# Refining a nanobody against a pyrimidine dimer DNA glycosylase

The starting design is a 118-residue nanobody that meets its target, a pyrimidine dimer DNA glycosylase from Bacillota, with all three CDR loops. The structures and binding effects described here come from computation, and none has been measured in a laboratory.

Target sequence: MRLWHQDIIELLPRQQLLGQHRECCALRGNGWGRKHETVDYVFRYSPYRLFAYHQLVMEEMMERGYRVSKEWLIAEYRGMKCPRYDTLNPVDLETPIYPEHNQDYLQECLWNLKAKGIDLPINKIK

Starting nanobody: QVQLVESGGGLVQPGGSLRLSCVDSRSILEDKDNNWYRQAPGKERELVAALEIDGDTKYADSVKGRFTISRDNAKNTVYLQMRDLKPEDTAVYYCNLIDVITMKPLPWGQGTQVTVSS

Backbone model:
């Protein structure tokens, strides 16, 4: 609830990785701009940043052998039920893509996963 | 072609319980968002319960605390346990799956009728 810190995407268990893909798809489409305490910051930036974050998720999915629907690799695509952007101009991306993905947020994500019984290999972060 | 089959509906008195089942013949529930919808006469289909791929659940406010969604992967079955049924719960209930990898829904089934009356 729900963009996991970008540095842990490659470490997520299958169900959390696929859940992140679903959340990104929803937010790119009709979920954009809808009030959501944990993701309100996303709407203060260009939607291109969300696409860039979603690319990290989809790249990891493809590395694991999932066949991602090719339409989602198009920045303007917003799902079957939402009209595409006419144009979505690229923006210069920072590292992390969202400044909110800082060290405090990383710890918050790790604690959330641990509460679910998921211990990530912390030595592989960064 | 995947076909979803809903069952377990029927006539029940107010305060009663039913357990609805949704069976998928292709054993594909694991990579899906699993949802229950209902449609009362003259109303639009509404989401009742969702079991998301990561295990999170969501419920309509009208059924919170009374309905429970669950999944048995060994039986390829999604359940909706309904307790303390009320006349306003009368509807045709449908299960629905969304393939999270593709974000495409599976076709609707025929649904199962739940009728709550004295």
């Amino acid at each position: 609830m729900r963009l996991w810190h970008q540095d842990i995407i490659e470490l997520l268990p299958r169900q959390q990785l696929l859940g992140q893909h679903r959340e990104c798809c929803a937010l790119r489409g009709n979920g954009w701009g809808r009030k959501h305490e944990t993701v309100d910051y996303v709407f203060r930036y260009s939607p291109y940043r969300l696409f860039a974050y979603h690319q990290l998720v989809m790249e990891e999915m493809m590395e694991r052998g999932y066949r991602v629907s090719k339409e989602w690799l198009i920045a303007e695509y917003r799902g079957m039920k939402c009209p595409r952007y006419d144009t979505l101009n690229p923006v210069d991306l920072e590292t992390p893509i969202y400044p909110e993905h800082n060290q405090d947020y990383l710890q918050e994500c790790l604690w959330n996963l641990k509460a679910k019984g998921i211990d990530l290999p912390i030595n592989k972060i960064k | 072609q995947v076909q979803l089959v809903e069952s377990g509906g029927g006539l029940v008195q107010p305060g009663g319980s039913l357990r609805l089942s949704c069976v998928d013949s292709r054993s594909i529930l694991e990579d899906k968002d699993n949802n229950w919808y209902r449609q009362a006469p003259g109303k639009e289909r509404e989401l009742v319960a969702a079991l998301e791929i990561d295990g999170d659940t969501k419920y309509a406010d009208s059924v919170k605390g009374r309905f429970t969604i669950s999944r048995d992967n060994a039986k390829n079955t999604v359940y909706l346990q309904m307790r303390d049924l009320k006349p306003e719960d009368t509807a045709v209930y449908y299960c629905n799956l969304i393939d999270v990898i593709t974000m495409k829904p599976l076709p609707w089934g025929q649904g199962t009728q739940v009728t709550v009356s004295s």

Residues are numbered sequentially along each chain, without an antibody numbering scheme.

The nanobody sits mainly against a helical stretch of the target. In CDR1, Asp31 forms a salt bridge with the target's Arg14, and Asp33 forms one with its Arg22. In CDR2, Glu52 also pairs with that Arg22, Ile53 rests on the target's Leu18, and Asp56 pairs with its Lys116. In CDR3, Val100 lies against the same Leu18, Ile101 touches the target's Tyr66 and makes a backbone hydrogen bond to its His21, and Met103 covers its Arg22 and Cys25.

Each variant is built on the running best, initially the starting design, and compared with it.

## Glu52 to Leu and Asp54 to Glu

Both changes are in CDR2. Glu52 lies against the target's Arg22 and pairs with its charge, but is also near the negative Glu23. Asp54 only grazes the target's Gln15, Gln16 and Arg22.

This variant is predicted to bind better and becomes the running best. Leu52 keeps the packing against Arg22 without the nearby charge conflict. The longer Glu54 rests on Gln15 and takes up a salt bridge to Arg22, although it is now close to Glu23 itself. Elsewhere, the binder's Asp33 settles against Arg22, and its Thr102 gains a backbone hydrogen bond to the target's Ser69. The pair may divide the work well, with one residue supplying nonpolar contact and the other charge.

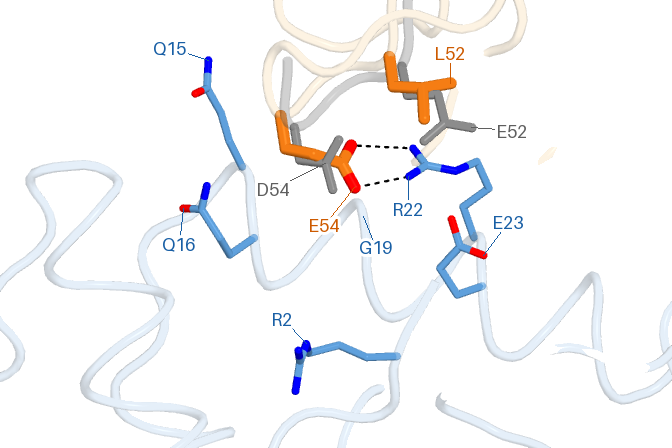
Asp54 to Glu and Glu52 to Leu near the target's Gln15, Arg22 and Glu23, with old side chains in gray, new ones in orange and target residues in blue. Here and below, any dashes link polar atoms that lie close in one sampled model; a bond that most other predictions lack is treated as absent in the text.

## Glu30 to Arg and Glu54 to Asp

In the running best, Glu30 of CDR1 has a salt bridge to the target's Arg14. Glu54 holds its bridge to the target's Arg22.

These changes likely make the nanobody a looser binder, and neither is kept. Arg30 puts a positive charge beside Arg14, while the shorter Asp54 loses the bridge and only brushes the target's Gln15. Either the repulsion or the lost reach could account for the decline.

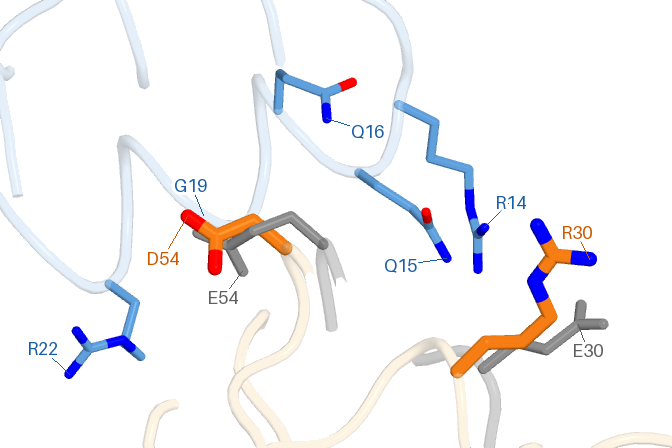
Glu54 to Asp and Glu30 to Arg, with the target's Arg14, Gln15 and Arg22.

## Asp31 to Asn and Glu54 to Tyr

Asp31 pairs with the target's Arg14, and Glu54 with its Arg22. One replacement is an amide of similar size, the other an aromatic ring.

The predicted effect on binding is strongly unfavorable, so the running best stands. The variant has no reliable modelled position on the target, leaving no new contacts to read. Losing charge at both sites may matter, as may the ring's bulk.

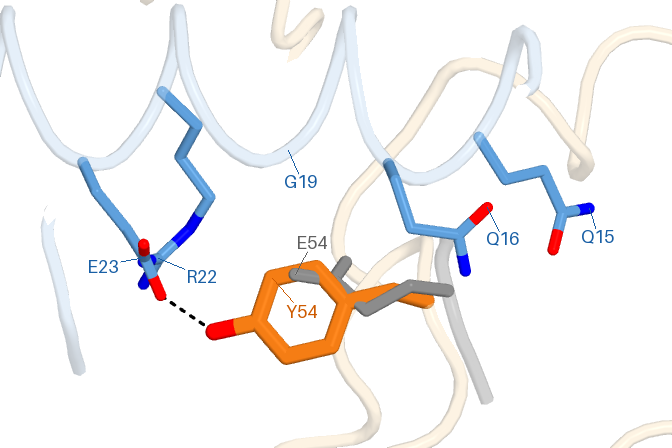
Glu54 to Tyr beside the target's Gln15, Arg22 and Glu23.

## Asp31 to Thr and Glu54 to Met

The same acids, partners of the target's Arg14 and Arg22, now give way to a small polar residue and a flexible nonpolar one.

This variant is predicted to bind far worse and is dropped. Its placement is again uncertain. Methionine has roughly the reach of glutamate, which hints that length cannot replace charge at position 54, though Thr31 could also be responsible.

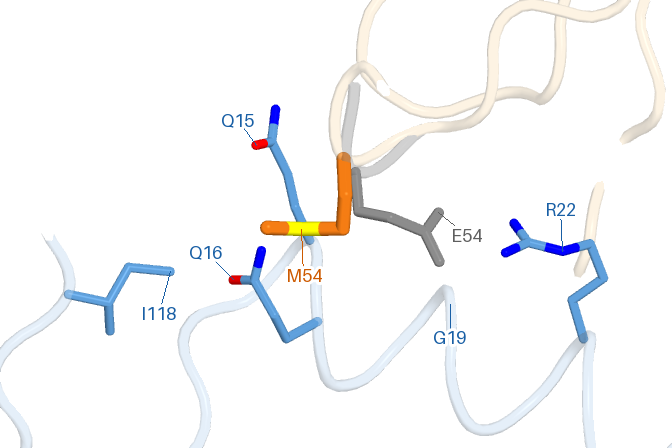
Glu54 to Met, with the variant overlaid on the earlier design's pose near the target's Gln15, Gly19 and Arg22.

## Asp33 to Trp

Asp33 in CDR1 both lies against the target's Arg22 and forms a salt bridge with it.

Tryptophan here likely makes a much looser binder, and Asp33 stays. No dependable complex emerges. An indole ring can stack on arginine in principle, but here it removes the charge pairing and may also be too large.

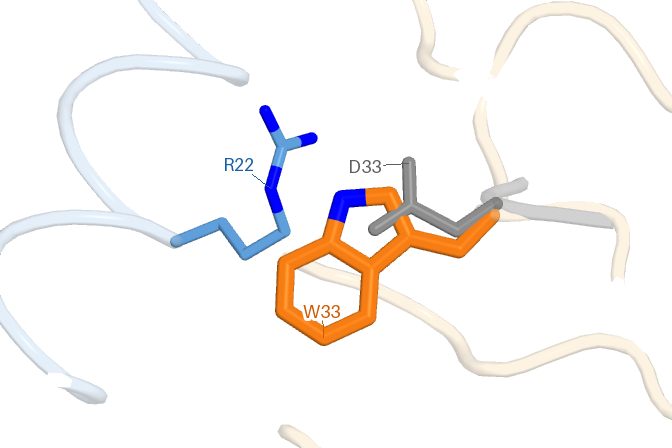
Asp33 to Trp, with the variant overlaid on the earlier design's pose beside the target's Arg22.

## Asp33 to Trp and Glu54 to Leu

Both original acids form salt bridges with the target's Arg22, and both replacements are hydrophobic.

The computed effect is strongly unfavorable for binding, and the pair is discarded. The variant finds no well-defined position on the target. Since Trp33 does this on its own, the result says little about Leu54.

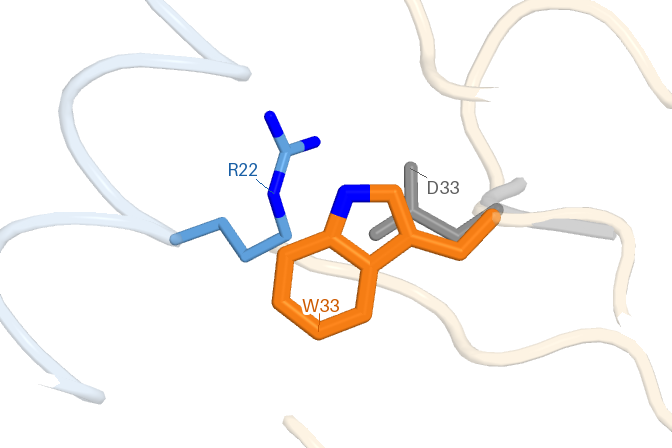
Asp33 to Trp from this double variant, overlaid on the earlier design's pose at the target's Arg22.

## Lys32 to Ala and Gly55 to Asp

Neither Lys32 in CDR1 nor Gly55 in CDR2 makes a consistent contact with the target.

The variant is predicted to bind better, and both changes join the running best. Asp55 hydrogen bonds to the target's Gln15, and the binder's Ile53 gains a backbone hydrogen bond to that same residue. Ala32 remains out of contact. The new bonds are a plausible source of the gain, but removing a positive charge from a loop that faces arginines may also help.

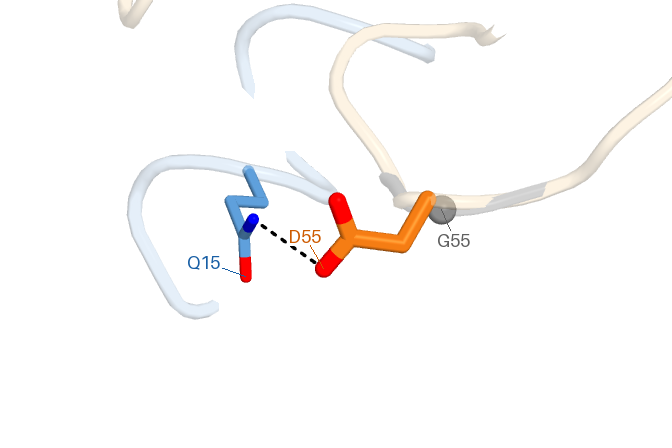
Gly55 to Asp next to the target's Gln15.

## Ile101 to Asp and Thr102 to Arg

In CDR3, Ile101 lies against the target's Leu18 and Tyr66. Thr102 makes a backbone hydrogen bond to its Ser69.

The pair likely gives a looser binder and is not carried forward. Asp101 forms hydrogen bonds with the target's His21, Ser69 and Trp72, while Arg102 only skims its Met80. The binder's Val100 shifts from Leu18 to the target's Arg22, and Met103 loses its contact with that arginine. The added polar bonds apparently fail to make up for the disturbed hydrophobic packing.

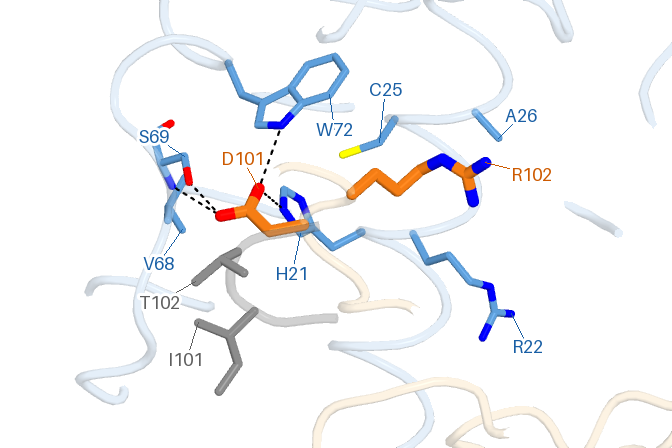
Ile101 to Asp and Thr102 to Arg, with the old binder overlaid on the new pose near the target's His21, Ser69 and Trp72.

## Asp33 to Gln and Met103 to Tyr

Asp33 pairs with the target's Arg22, while Met103 in CDR3 lies across that arginine and the target's Cys25.

The predicted effect is strongly unfavorable for binding, and the running best is unchanged. No trustworthy placement is found. Glutamine lacks the charge of aspartate and tyrosine is more rigid than methionine, so either could upset the fit around Arg22.

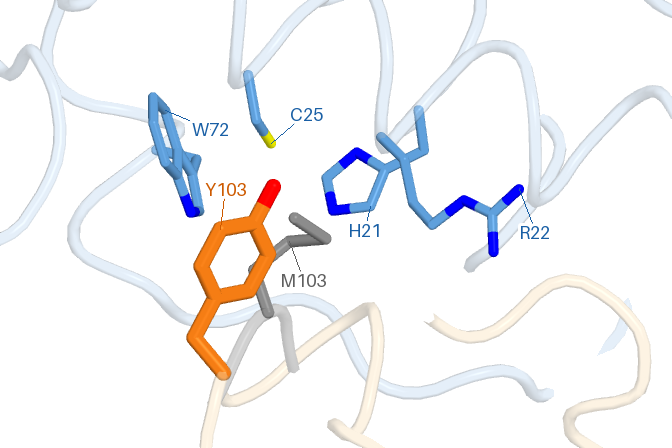
Met103 to Tyr among the target's His21, Arg22, Cys25 and Trp72.

## Thr102 to His and Met103 to Ser

Thr102 holds the target's Ser69 through a backbone hydrogen bond, and Met103 covers its Arg22 and Cys25.

This variant is predicted to bind worse and is set aside. His102 bonds to the backbone of the target's Arg67 in place of Ser69, and little Ser103 scarcely reaches the target's Cys25 and Trp72. The loss of methionine's long nonpolar surface is a likely cost.

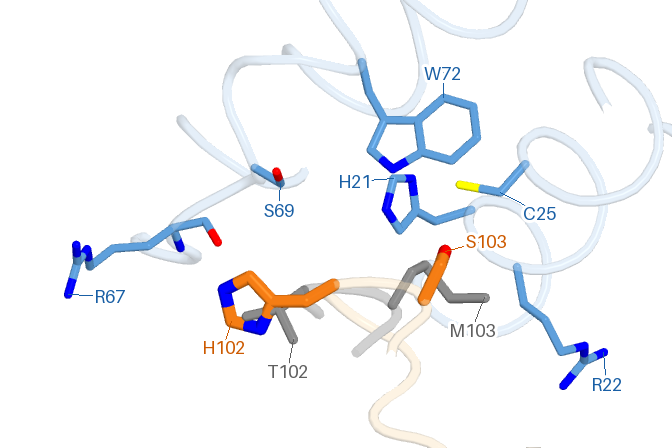
Met103 to Ser and Thr102 to His, with the target's Arg22, Cys25, Arg67 and Ser69.

## Asp33 to Gly

This change removes the side chain that lies against the target's Arg22 and pairs with its charge.

Glycine likely makes the nanobody a far looser binder, so Asp33 is retained. The complex cannot be modelled with confidence. Crowding cannot explain the loss with so small a residue. Together with the tryptophan result, this points to a need for the aspartate itself, although glycine may also loosen the loop.

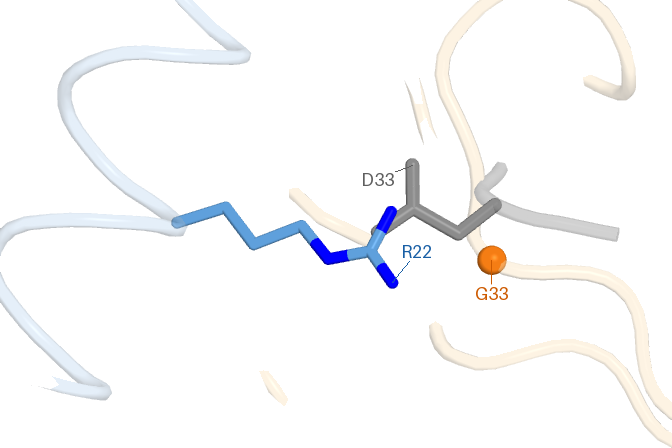
Asp33 to Gly beside the target's Arg22.

## Asp55 to Tyr and Thr102 to Arg

Asp55 hydrogen bonds to the target's Gln15, and Thr102 uses a backbone bond to hold its Ser69.

The computed effect on binding is strongly unfavorable, and neither change is kept. Tyr55 rests on Gln15 without the hydrogen bond, and the binder's Ile53 loses its backbone bond there too. Arg102 preserves the link to Ser69. The visible damage is therefore around Gln15, though arginine's added positive charge may contribute.

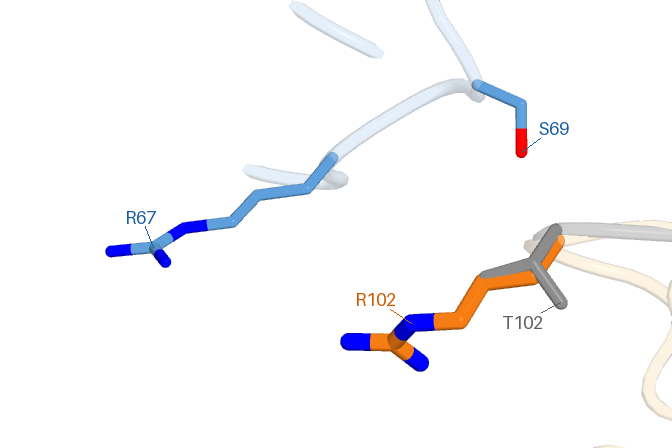
Thr102 to Arg near the target's Arg67 and Ser69.

## Ile101 to Val and Thr102 to His

Ile101 packs against the target's Leu18 and Tyr66, next to the backbone bond between Thr102 and the target's Ser69.

The variant is predicted to bind about the same, so the running best stays. Val101 keeps both packing partners and makes a backbone hydrogen bond to the target's His21. His102 keeps the Ser69 bond and adds one to the backbone of the target's Arg67. These extra bonds bring no clear gain. Histidine's apparent tolerance here also makes Ser103 the likelier cause of the earlier loss with His102.

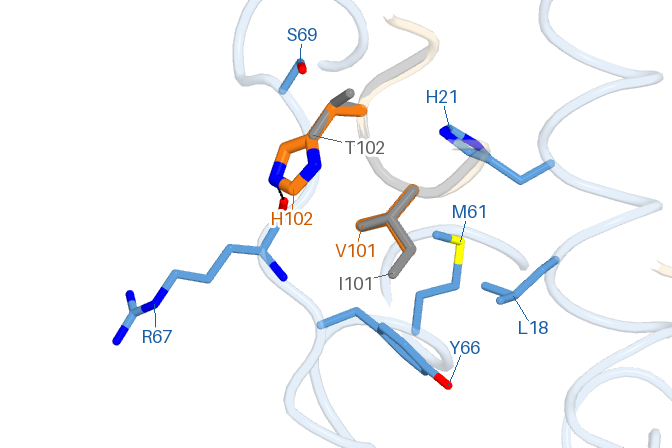
Ile101 to Val and Thr102 to His, with the target's Leu18, His21, Tyr66, Arg67 and Ser69.

## Asp33 to Asn and Asp55 to Glu

Asp33 forms its salt bridge with the target's Arg22, and Asp55 its hydrogen bond with the target's Gln15. Both replacements are chemically close to the originals.

The changes likely make a much looser binder and are rejected. Glu55 keeps the hydrogen bond and also lies against Gln15, but Asn33 hardly meets Arg22. Because asparagine nearly matches aspartate in shape, the missing charge is the probable cause, in line with every other replacement at position 33.

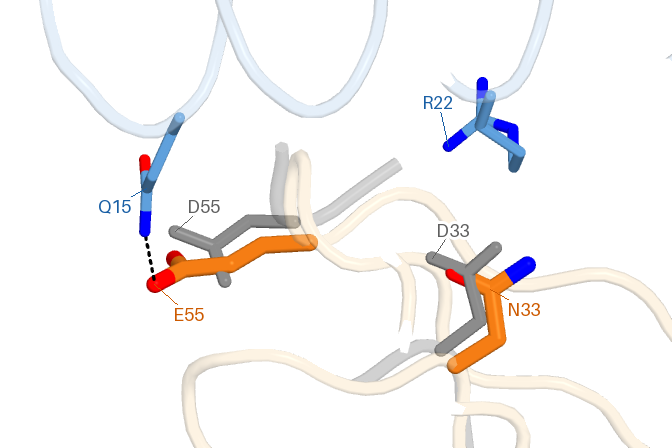
Asp33 to Asn and Asp55 to Glu, with the target's Arg22 and Gln15.

## Leu52 to Trp and Met103 to Glu

Leu52 and Met103 both provide nonpolar contact with the target's Arg22, and Met103 also touches its Cys25.

The predicted effect is strongly unfavorable for binding, and both original residues remain. The variant has no convincing bound arrangement. Tryptophan may crowd the arginine, or glutamate may be poorly suited to the surface that methionine covered.

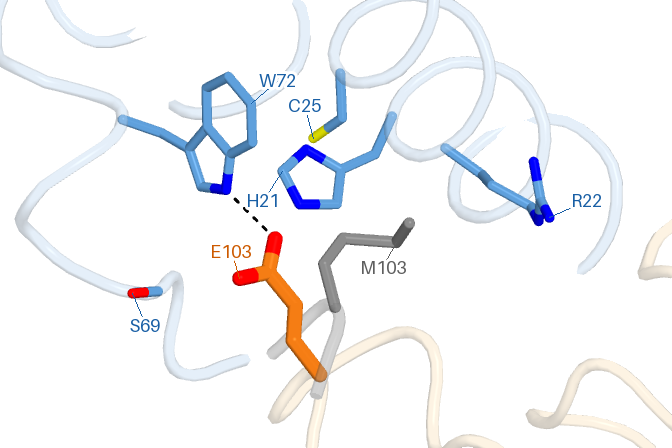
Met103 to Glu near the target's His21, Arg22 and Cys25.

## Asp31 to Asn

Asp31 forms a salt bridge with the target's Arg14. Asparagine keeps its approximate shape but has no charge.

This variant is predicted to bind better and becomes the running best. Asn31 holds Arg14 through a hydrogen bond instead, an exchange that does not by itself explain the gain. The result suggests that Tyr54 drove the earlier loss when paired with Asn31, although the running best has changed since then.

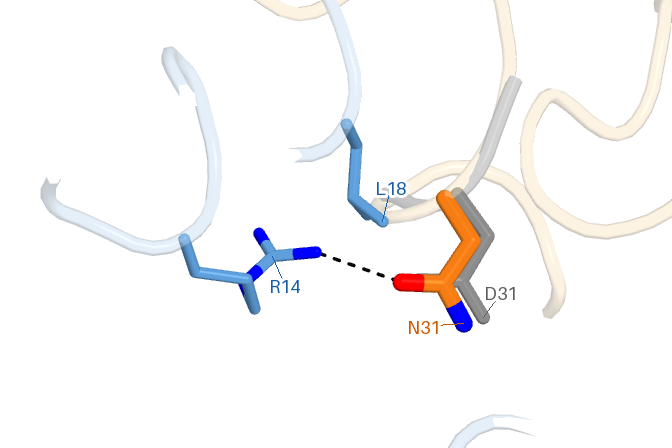
Asp31 to Asn beside the target's Arg14 and Leu18.

## The resulting design

The best design overall carries Asp31 to Asn, Lys32 to Ala, Glu52 to Leu, Asp54 to Glu and Gly55 to Asp. It is predicted to bind far better than the start, with a confidently modelled interface.

Final nanobody: QVQLVESGGGLVQPGGSLRLSCVDSRSILENADNNWYRQAPGKERELVAALLIEDDTKYADSVKGRFTISRDNAKNTVYLQMRDLKPEDTAVYYCNLIDVITMKPLPWGQGTQVTVSS

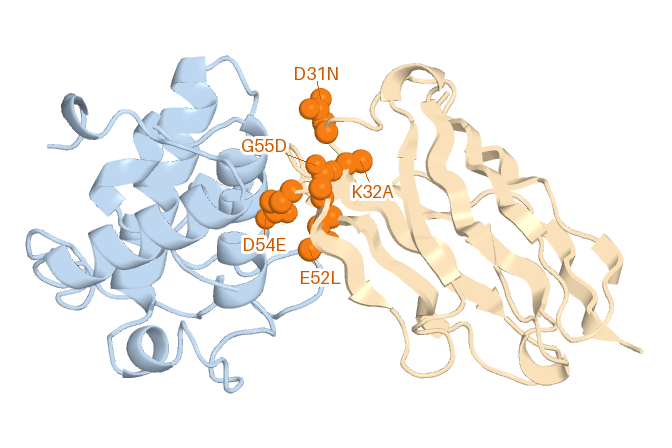
The whole final complex, with the target in pale blue, the binder in pale orange and side chains that differ from the start as orange spheres.

## What this target wants from a binder

The predictions favor surrounding the target's Arg22 with both negative charge and nonpolar contact. The binder's Asp33 has the firmest support, since every variant replacing it is predicted to bind far worse. Glu54 appears to offer useful charge and reach despite the target's nearby Glu23, while Leu52 and Met103 supply the packing. The evidence for those three comes only from paired changes.

At the target's Arg14, the predictions prefer a neutral hydrogen-bonding Asn31, alongside a backbone bond from Glu30. The target's Gln15 suits hydrogen bonds from Asp55 and the backbone of Ile53. Asp56 pairs with the target's Lys116, though that position is untested.

The target's Leu18 and Tyr66 appear to favor branched hydrophobic residues, supplied by the binder's Ile53, Val100 and Ile101, with valine also tolerated at 101. Position 102 contributes a backbone bond to the target's Ser69 and seems to accept threonine or histidine.

Above all, the predictions argue against replacing Asp33. More tentatively, they discourage neutralizing or shortening Glu54, placing positive charge near the target's Arg14, putting bulky rings at binder positions 52 or 55, and trading the hydrophobic packing of CDR3 for polar contacts.